User: The target is a DUF1330 domain-containing protein from Robiginitomaculaceae.

Target sequence: MKRLALIAAFALAACSAADTSPSPDAVSTPDVSEAPAPIGAYMIVQGKDYAPGSLGPYAAALPPIYAKYGGRYVAFETDIDVAEGGSDYSAVIISAWPSKTAARAFWDSPEYREAIKLREGIGTFDVVIVGALPTQ

Starting minibinder: SPENERLDDEIFELIMRIAMEIQAAMSSGDPELREIAMQQSQEVMALFEEYMENGMSPEEQKRALEEAREDFREQRRAA

Backbone model:
């Protein structure tokens, strides 16, 4: 059935934010394009032993939860190039978070604890949260 | 079968690409894009409910997801 998407036309209040490259001496910068949020942590998910497509409902539930807790995808790969070791994962997904605390808050959130049930009994997963190195 | 496994892999990748695109729009700083992306997230969930209810074949699922992905992209582009 072809969906006719009627765009909801209410303008939301404009979000205004000015990002500056601050100096302690209060030097103003000219217009700066909005940059991605700084990365404070990564969540690294490695999965295997799942039927392809079976993670569809789980994957579909994640975007609003990521957005709420400040996460974004930075890598996804199913054609794993094993350079050393006996790794047999079928997929690697890496997400970026403002901090380890934010990544943990996502993981422990009521929303995510409900969503993770959609992959219960489906596959084997190793999930770690690691701090990002400081940018120079 | 190898053909079914390949098709299932393609569906998983397609789902992940759709999810990544929706998430990026939700995280953009544009309130109109966030609202559209929230609606699209709900729509993707509804698609999977329909797939399970109707017992859709992998080929039907792939076609529906490809169409949905393109429709979603156009909706975001028009905003």
């Amino acid at each position: 059935m072809k969906r006719l998407a009627l765009i909801a036309a209410f303008a939301l209040a404009a979000c205004s934010a000015a990002d500056t490259s601050p100096s302690p001496d209060a030097v103003s910068t000219p217009d700066v394009s909005e940059a991605p949020a700084p990365i404070g942590a990564y969540m690294i998910v490695q999965g295997k032993d799942y039927a392809p497509g079976s993670l569809g409902p789980y994957a579909a539930a994640l975007p609003p939860i990521y957005a709420k807790y400040g996460g974004r995808y930075v890598a996804f790969e199913t054609d794993i190039d094993v350079a050393e070791g006996g790794s047999d994962y079928s997929a690697v997904i890496i997400s970026a978070w403002p901090s380890k605390t934010a990544a943990r808050a996502f993981w422990d959130s009521p929303e995510y604890r409900e969503a993770i049930k959609l992959r219960e009994g489906i596959g084997t997963f190793d999930v770690v949260i690691v701090g990002a190195l400081p940018t120079q | 079968s190898p053909e079914n496994e390949r098709l299932d892999d393609e569906i998983f990748e397609l789902i992940m690409r759709i999810a990544m695109e929706i998430q990026a729009a939700m995280s953009s700083g544009d309130p109109e894009l966030r609202e559209i992306a929230m609606q699209q997230s709900q729509e993707v969930m509804a698609l999977f409910e329909e797939y399970m209810e109707n017992g859709m074949s992998p080929e039907e699922q792939k076609r529906a997801l490809e169409e949905a992905r393109e429709d979603f992209r156009e909706q975001r582009r028009a905003a």

Model: All structures and binding outcomes here are computed, not measured.

User: The first candidate is S27→T, in the binder's first helix, where serine grazes target A67 and G71. Is predicted binding tighter or looser?

Model: Looser. T27 rests against target A67, but the binder shifts and its E13 loses a hydrogen bond to target T78, which may outweigh the added packing.

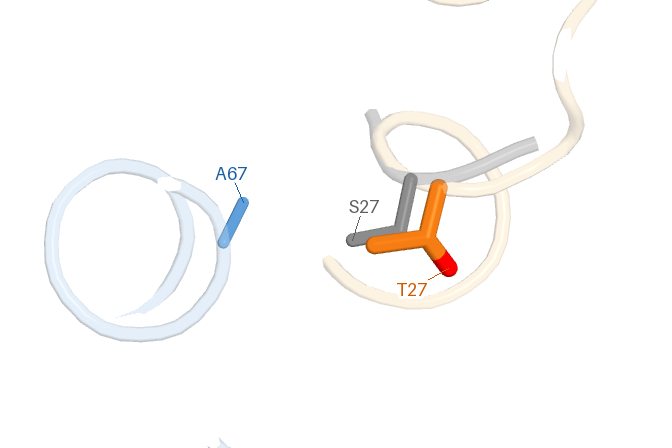
S27→T beside target A67, with the old side chain gray, the new one orange and the target blue. Throughout, dashed lines are the polar contacts of just the one model drawn; the description keeps to bonds found in a majority of the models.

User: Binder E32, in the second helix, has no lasting target contact. Would E32→K compromise the hold?

Model: Unlikely; the predicted hold stays about the same. Lysine makes no lasting contact either, which may be why reversing the charge matters little.

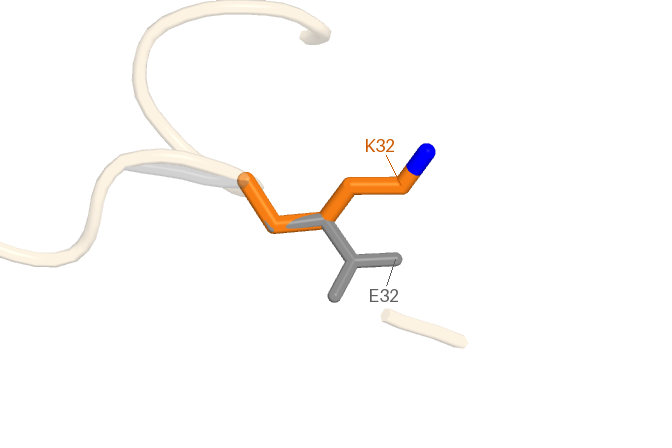
E32→K, with no target residue close enough to draw.

User: Binder E13 touches target F76 and hydrogen-bonds to T78. Binder Q23 touches target P63, Y66, R72 and Y73 and hydrogen-bonds to the G71 backbone, while binder Q39 has no stable contact. Does E13→K/Q23→N/Q39→R leave binding intact?

Model: Yes, and predicted binding improves, making this the running best. In a shifted pose, K13 lies against target F76 and T78, R39 stays free, and N23 hydrogen-bonds to the backbones of target G71 and Y73. That extra backbone bond may help, though this candidate cannot separate the three replacements.

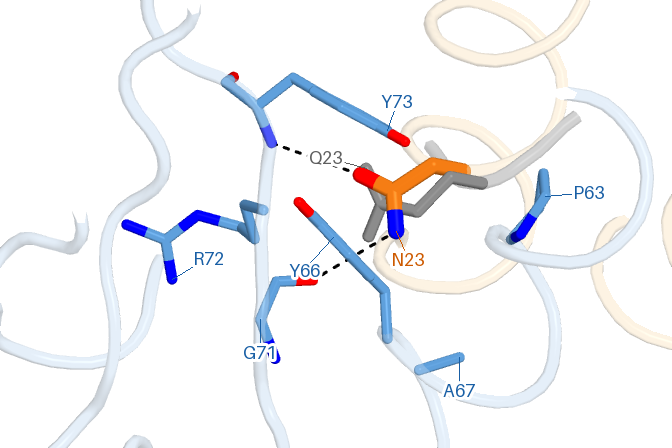
Q23→N near target P63, G71, R72 and Y73.

User: Binder A19 now touches target P63, and binder S27 touches target R72. How would you categorise A19→W/S27→V?

Model: Strongly affinity-reducing in the prediction, with no reliable pose. Tryptophan may be too large to fit against the target helix, but valine could contribute.

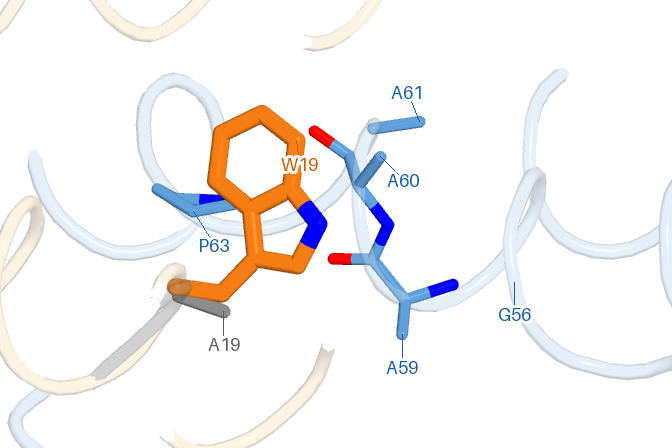
A19→W near target A59, A60 and P63.

User: Binder F12 contacts target Y50, P52, L55, F76 and T78; binder K13 contacts target F76 and T78; binder M16 contacts target Y73, F76 and I93. Tighter or looser after F12→Q/K13→I/M16→A?

Model: Far looser, the prediction says, and the binder cannot be placed with confidence. Removing two large nonpolar side chains probably uncovers the hydrophobic patch around target F76.

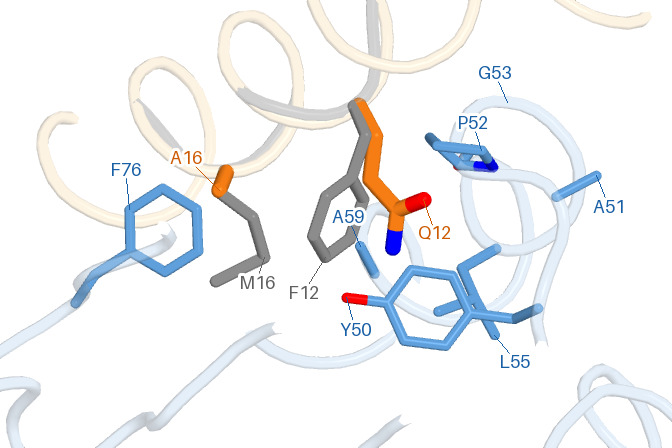
F12→Q and M16→A near target Y50, L55 and F76.

User: Binder N23 hydrogen-bonds to the backbones of target G71 and Y73. Would N23→Q compromise the hold?

Model: Yes, the predicted hold weakens. Glutamine touches target P63, Y66 and R72 but bonds only to G71, and binder A19 leaves target P63. This isolates position 23, where the shorter amide seems better matched to the backbone.

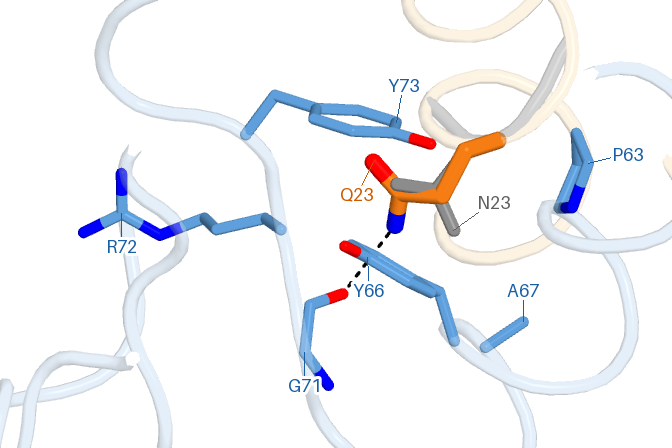
N23→Q near target P63, Y66, G71 and R72.

User: Binder R17 has no regular contact, while N23 makes those two backbone bonds. Does R17→I/N23→D leave binding intact?

Model: No, predicted binding suffers. I17 stays free, and D23 bonds to target Y73 but not G71, as the binder shifts and its A19 and M26 leave target P63. Aspartate lacks asparagine's hydrogen-bond donor, a plausible cause, though it is not tested alone.

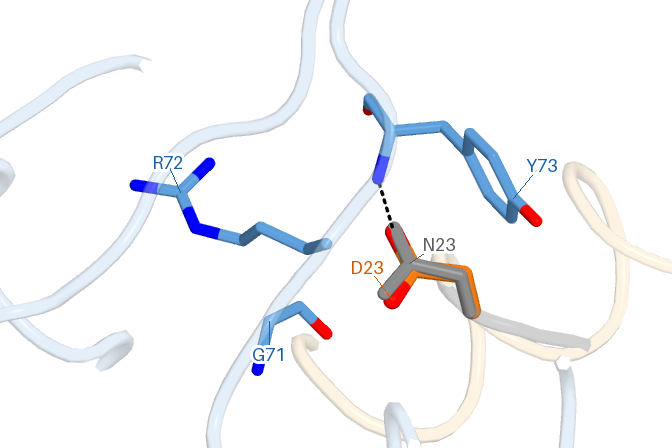
N23→D beside target G71, R72 and Y73.

User: Binder D8, early in the first helix, leans on target P52. Which category fits D8→A?

Model: Affinity-neutral, as modelled. Alanine still touches that proline, so the carboxylate appears dispensable.

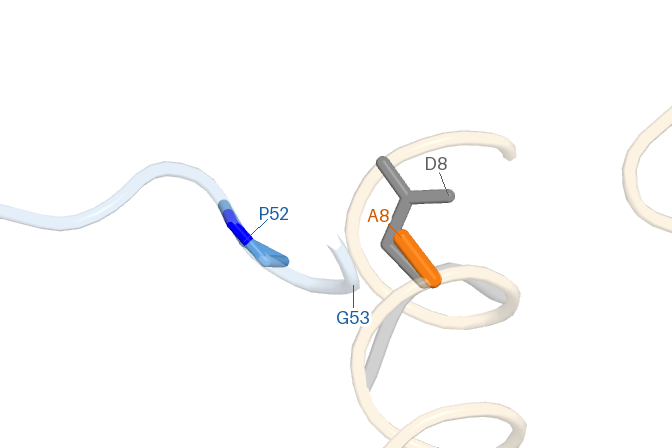
D8→A beside target P52 and G53.

User: Binder N23 bonds to target G71 and Y73, the binder's loop residue G29 has no lasting contact, and its second-helix F48 covers target G56, P57 and A60. Tighter or looser after N23→W/G29→K/F48→N?

Model: Much looser in the model. W23 spreads from target P63 to Y73 but bonds only to G71, K29 meets target D31, and N48 keeps only target P57. The pose moves and binder F12 and M16 lose contacts, so the added bulk may displace the first helix.

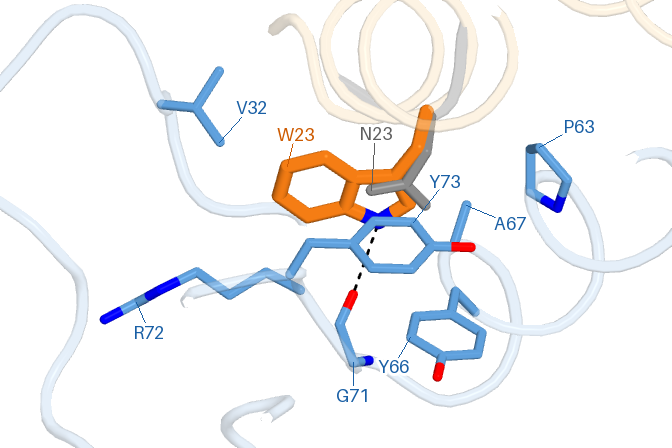
N23→W near target P63, Y66, R72 and Y73.

User: Binder D9 touches target P52, binder M16 sits on target Y73, F76 and I93, and binder M45 on target A60 and A61. Would D9→Q/M16→E/M45→Y compromise the hold?

Model: Yes, severely in the prediction, and no dependable pose emerges. Burying glutamate in a hydrophobic patch is a likely cost, although tyrosine might also crowd the target helix.

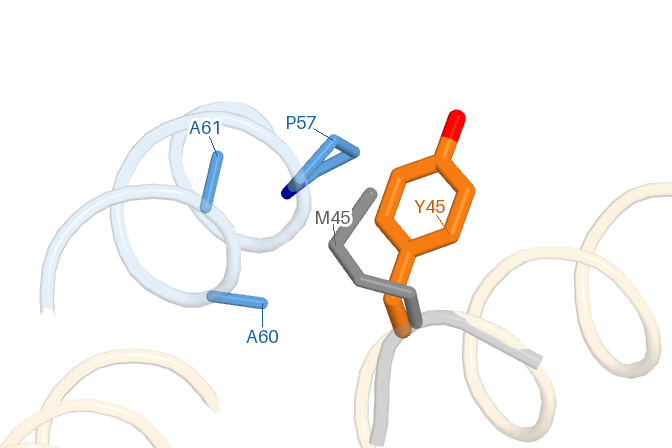
M45→Y near target P57, A60 and A61.

User: Binder M26 lies against P63, P64 and A67 on the target helix. Does M26→L leave binding intact?

Model: Yes, and it improves predicted binding, so it joins the running best. Leucine keeps all three contacts, and binder I15 gains target A59. A less flexible, branched side chain may settle more readily on this nonpolar surface.

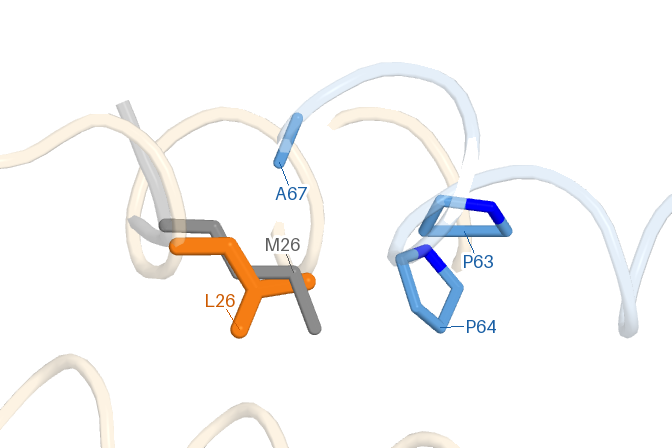
M26→L against target P63, P64 and A67.

User: Binder F48 covers target G56, P57 and A60. How would you categorise F48→Y?

Model: Predicted to be affinity-neutral. The ring still covers target G56 and P57, though not A60, and the hydroxyl finds no evident partner. The running best keeps phenylalanine.

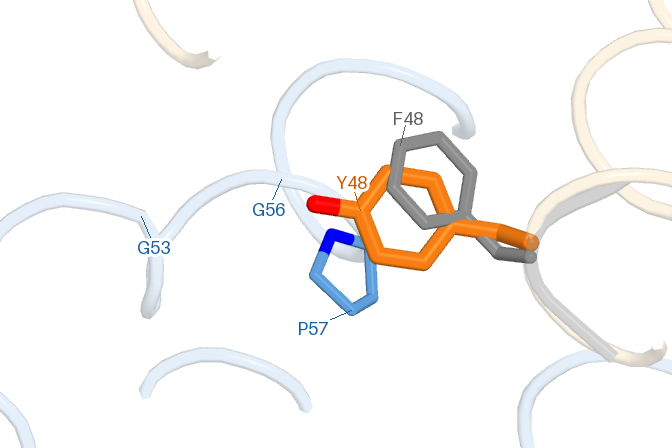
F48→Y beside target G53, G56 and P57.

User: Binder L26 touches target P63, P64 and A67, and binder S41, in the second helix, touches target P64. Tighter or looser after L26→M/S41→I?

Model: Far looser, as computed. M26 keeps only target P64, while I41 touches target P64 and F10. Binder M38 and M45 leave the target helix for its N-terminal segment. Besides the loss of leucine, isoleucine may wedge the helices apart.

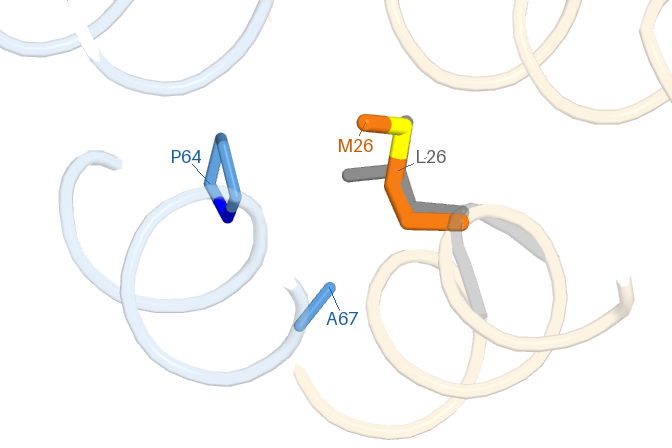
L26→M near target P64 and A67.

User: Binder F12 contacts target Y50, L55 and F76. Binder I22 and N23 touch target P63, and N23 also meets target Y73 and bonds to G71. Would F12→V/I22→V/N23→W compromise the hold?

Model: Yes, the predicted hold is far weaker, with no trustworthy pose. Shrinking two nonpolar residues while enlarging the backbone-binding one probably spoils the fit.

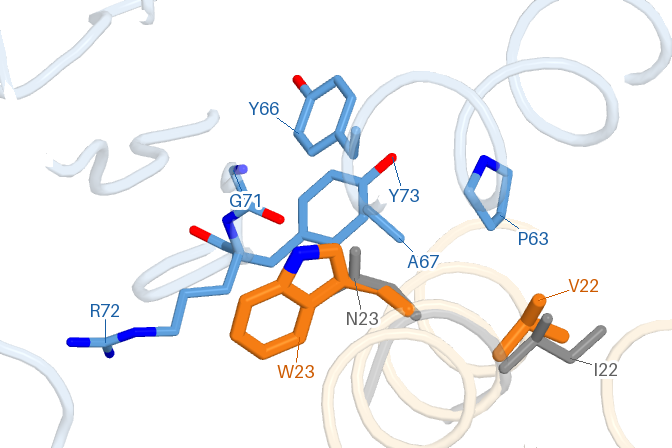
N23→W and I22→V near target P63, G71 and Y73.

User: Binder L26 rests on target P63, P64 and A67, and binder F48 on target G56, P57 and A60. Does L26→Y/F48→D leave binding intact?

Model: No, predicted binding is badly impaired. Y26 hydrogen-bonds to the backbone of target A67 and D48 forms a salt bridge with target R3, but the pose shifts and both lose their proline contacts. The polar gains apparently cannot replace that packing.

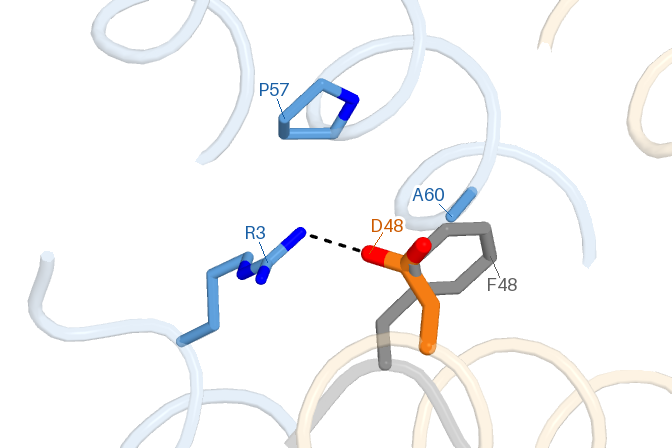
F48→D near target R3, P57 and A60.

User: Binder K13 lies against target F76 and T78. Which category fits K13→E?

Model: Affinity-neutral in the prediction. Glutamate keeps both contacts and adds a hydrogen bond to target T78, so either charge seems acceptable. Lysine stays in the running best.

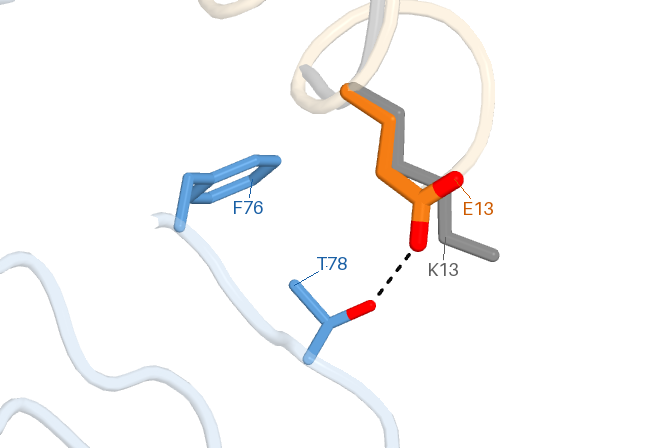
K13→E beside target F76 and T78.

User: Binder D9 touches target P52, binder N23 bonds to target G71, and binder F48 covers target G56, P57 and A60. Tighter or looser after D9→G/N23→F/F48→N?

Model: Predicted to be much looser, and the pose is uncertain. Glycine can destabilise a helix, phenylalanine has no side-chain hydrogen-bonding group, and asparagine offers little nonpolar surface. Any of these could contribute.

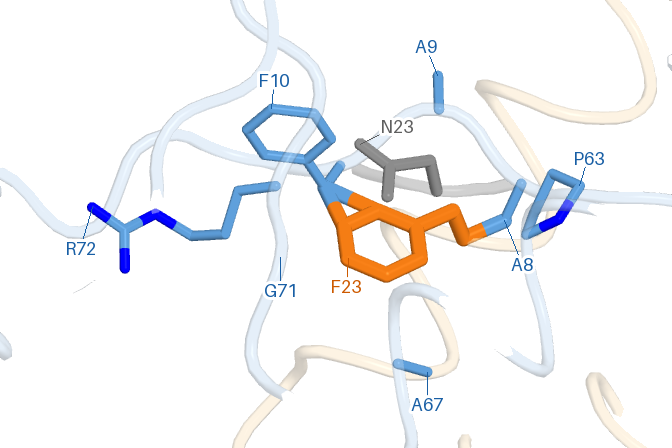
N23→F near target P63, A67, G71 and R72.

User: Binder F12 contacts target Y50, L55 and F76, binder I22 touches target P63, and binder S41 touches target P64. Would F12→V/I22→M/S41→V compromise the hold?

Model: Yes, greatly, according to the prediction. M22 and V41 keep their prolines, but V12 reaches only target P52, and binder M20 loses target F76. Valine is probably too short for the hydrophobic patch, though branching at binder position 41 may also matter.

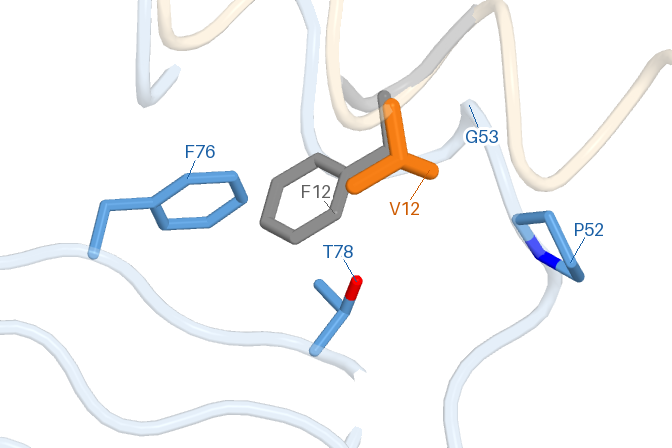
F12→V near target P52, F76 and T78.

User: Binder S27 brushes target A67 and G71, and binder F48 covers target G56, P57 and A60. Does S27→T/F48→M leave binding intact?

Model: Yes, and predicted binding improves, giving a new running best. T27 touches target A67 and R72, while M48 stays on target G56 and P57. Threonine alone is unfavourable in the starting design, so the gain may come from flexible methionine, the changed background or the combination.

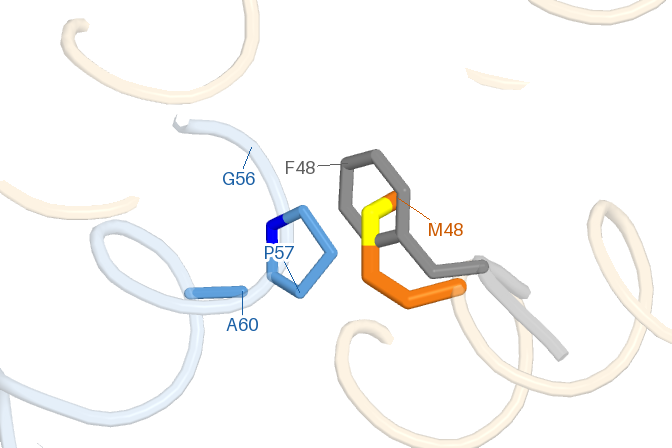
F48→M near target G56, P57 and A60.

User: Which design is best overall, and what does this target want?

Model: The best carries E13→K/Q23→N/M26→L/S27→T/Q39→R/F48→M, with a confidently modelled interface and far better predicted binding than the start.

Final sequence: SPENERLDDEIFKLIMRIAMEINAALTSGDPELREIAMRQSQEVMALMEEYMENGMSPEEQKRALEEAREDFREQRRAA

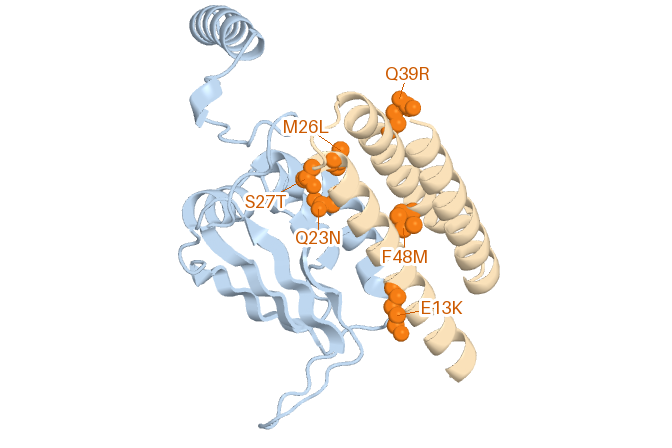
The final complex, with the target pale blue, the binder pale orange and side chains that differ from the start as orange spheres.

The predictions favor large nonpolar side chains, binder F12, M16 and M20, over the target patch formed by L55, Y73, F76 and I93. At binder position 23 they favor asparagine, whose short amide bonds to the backbones of target G71 and Y73.

Along the target helix, they favor nonpolar packing from binder I15, I22, L26, M45 and M48, with small residues at binder positions 19 and 41. Binder positions 8, 13 and 32 tolerate changes in charge.

The predictions disfavor shrinking binder position 12, putting alanine or a charge at 16, adding bulk at 19, 23 or 41, and placing short polar residues at 48. Most of these warnings come from combined replacements, so the share of each remains uncertain.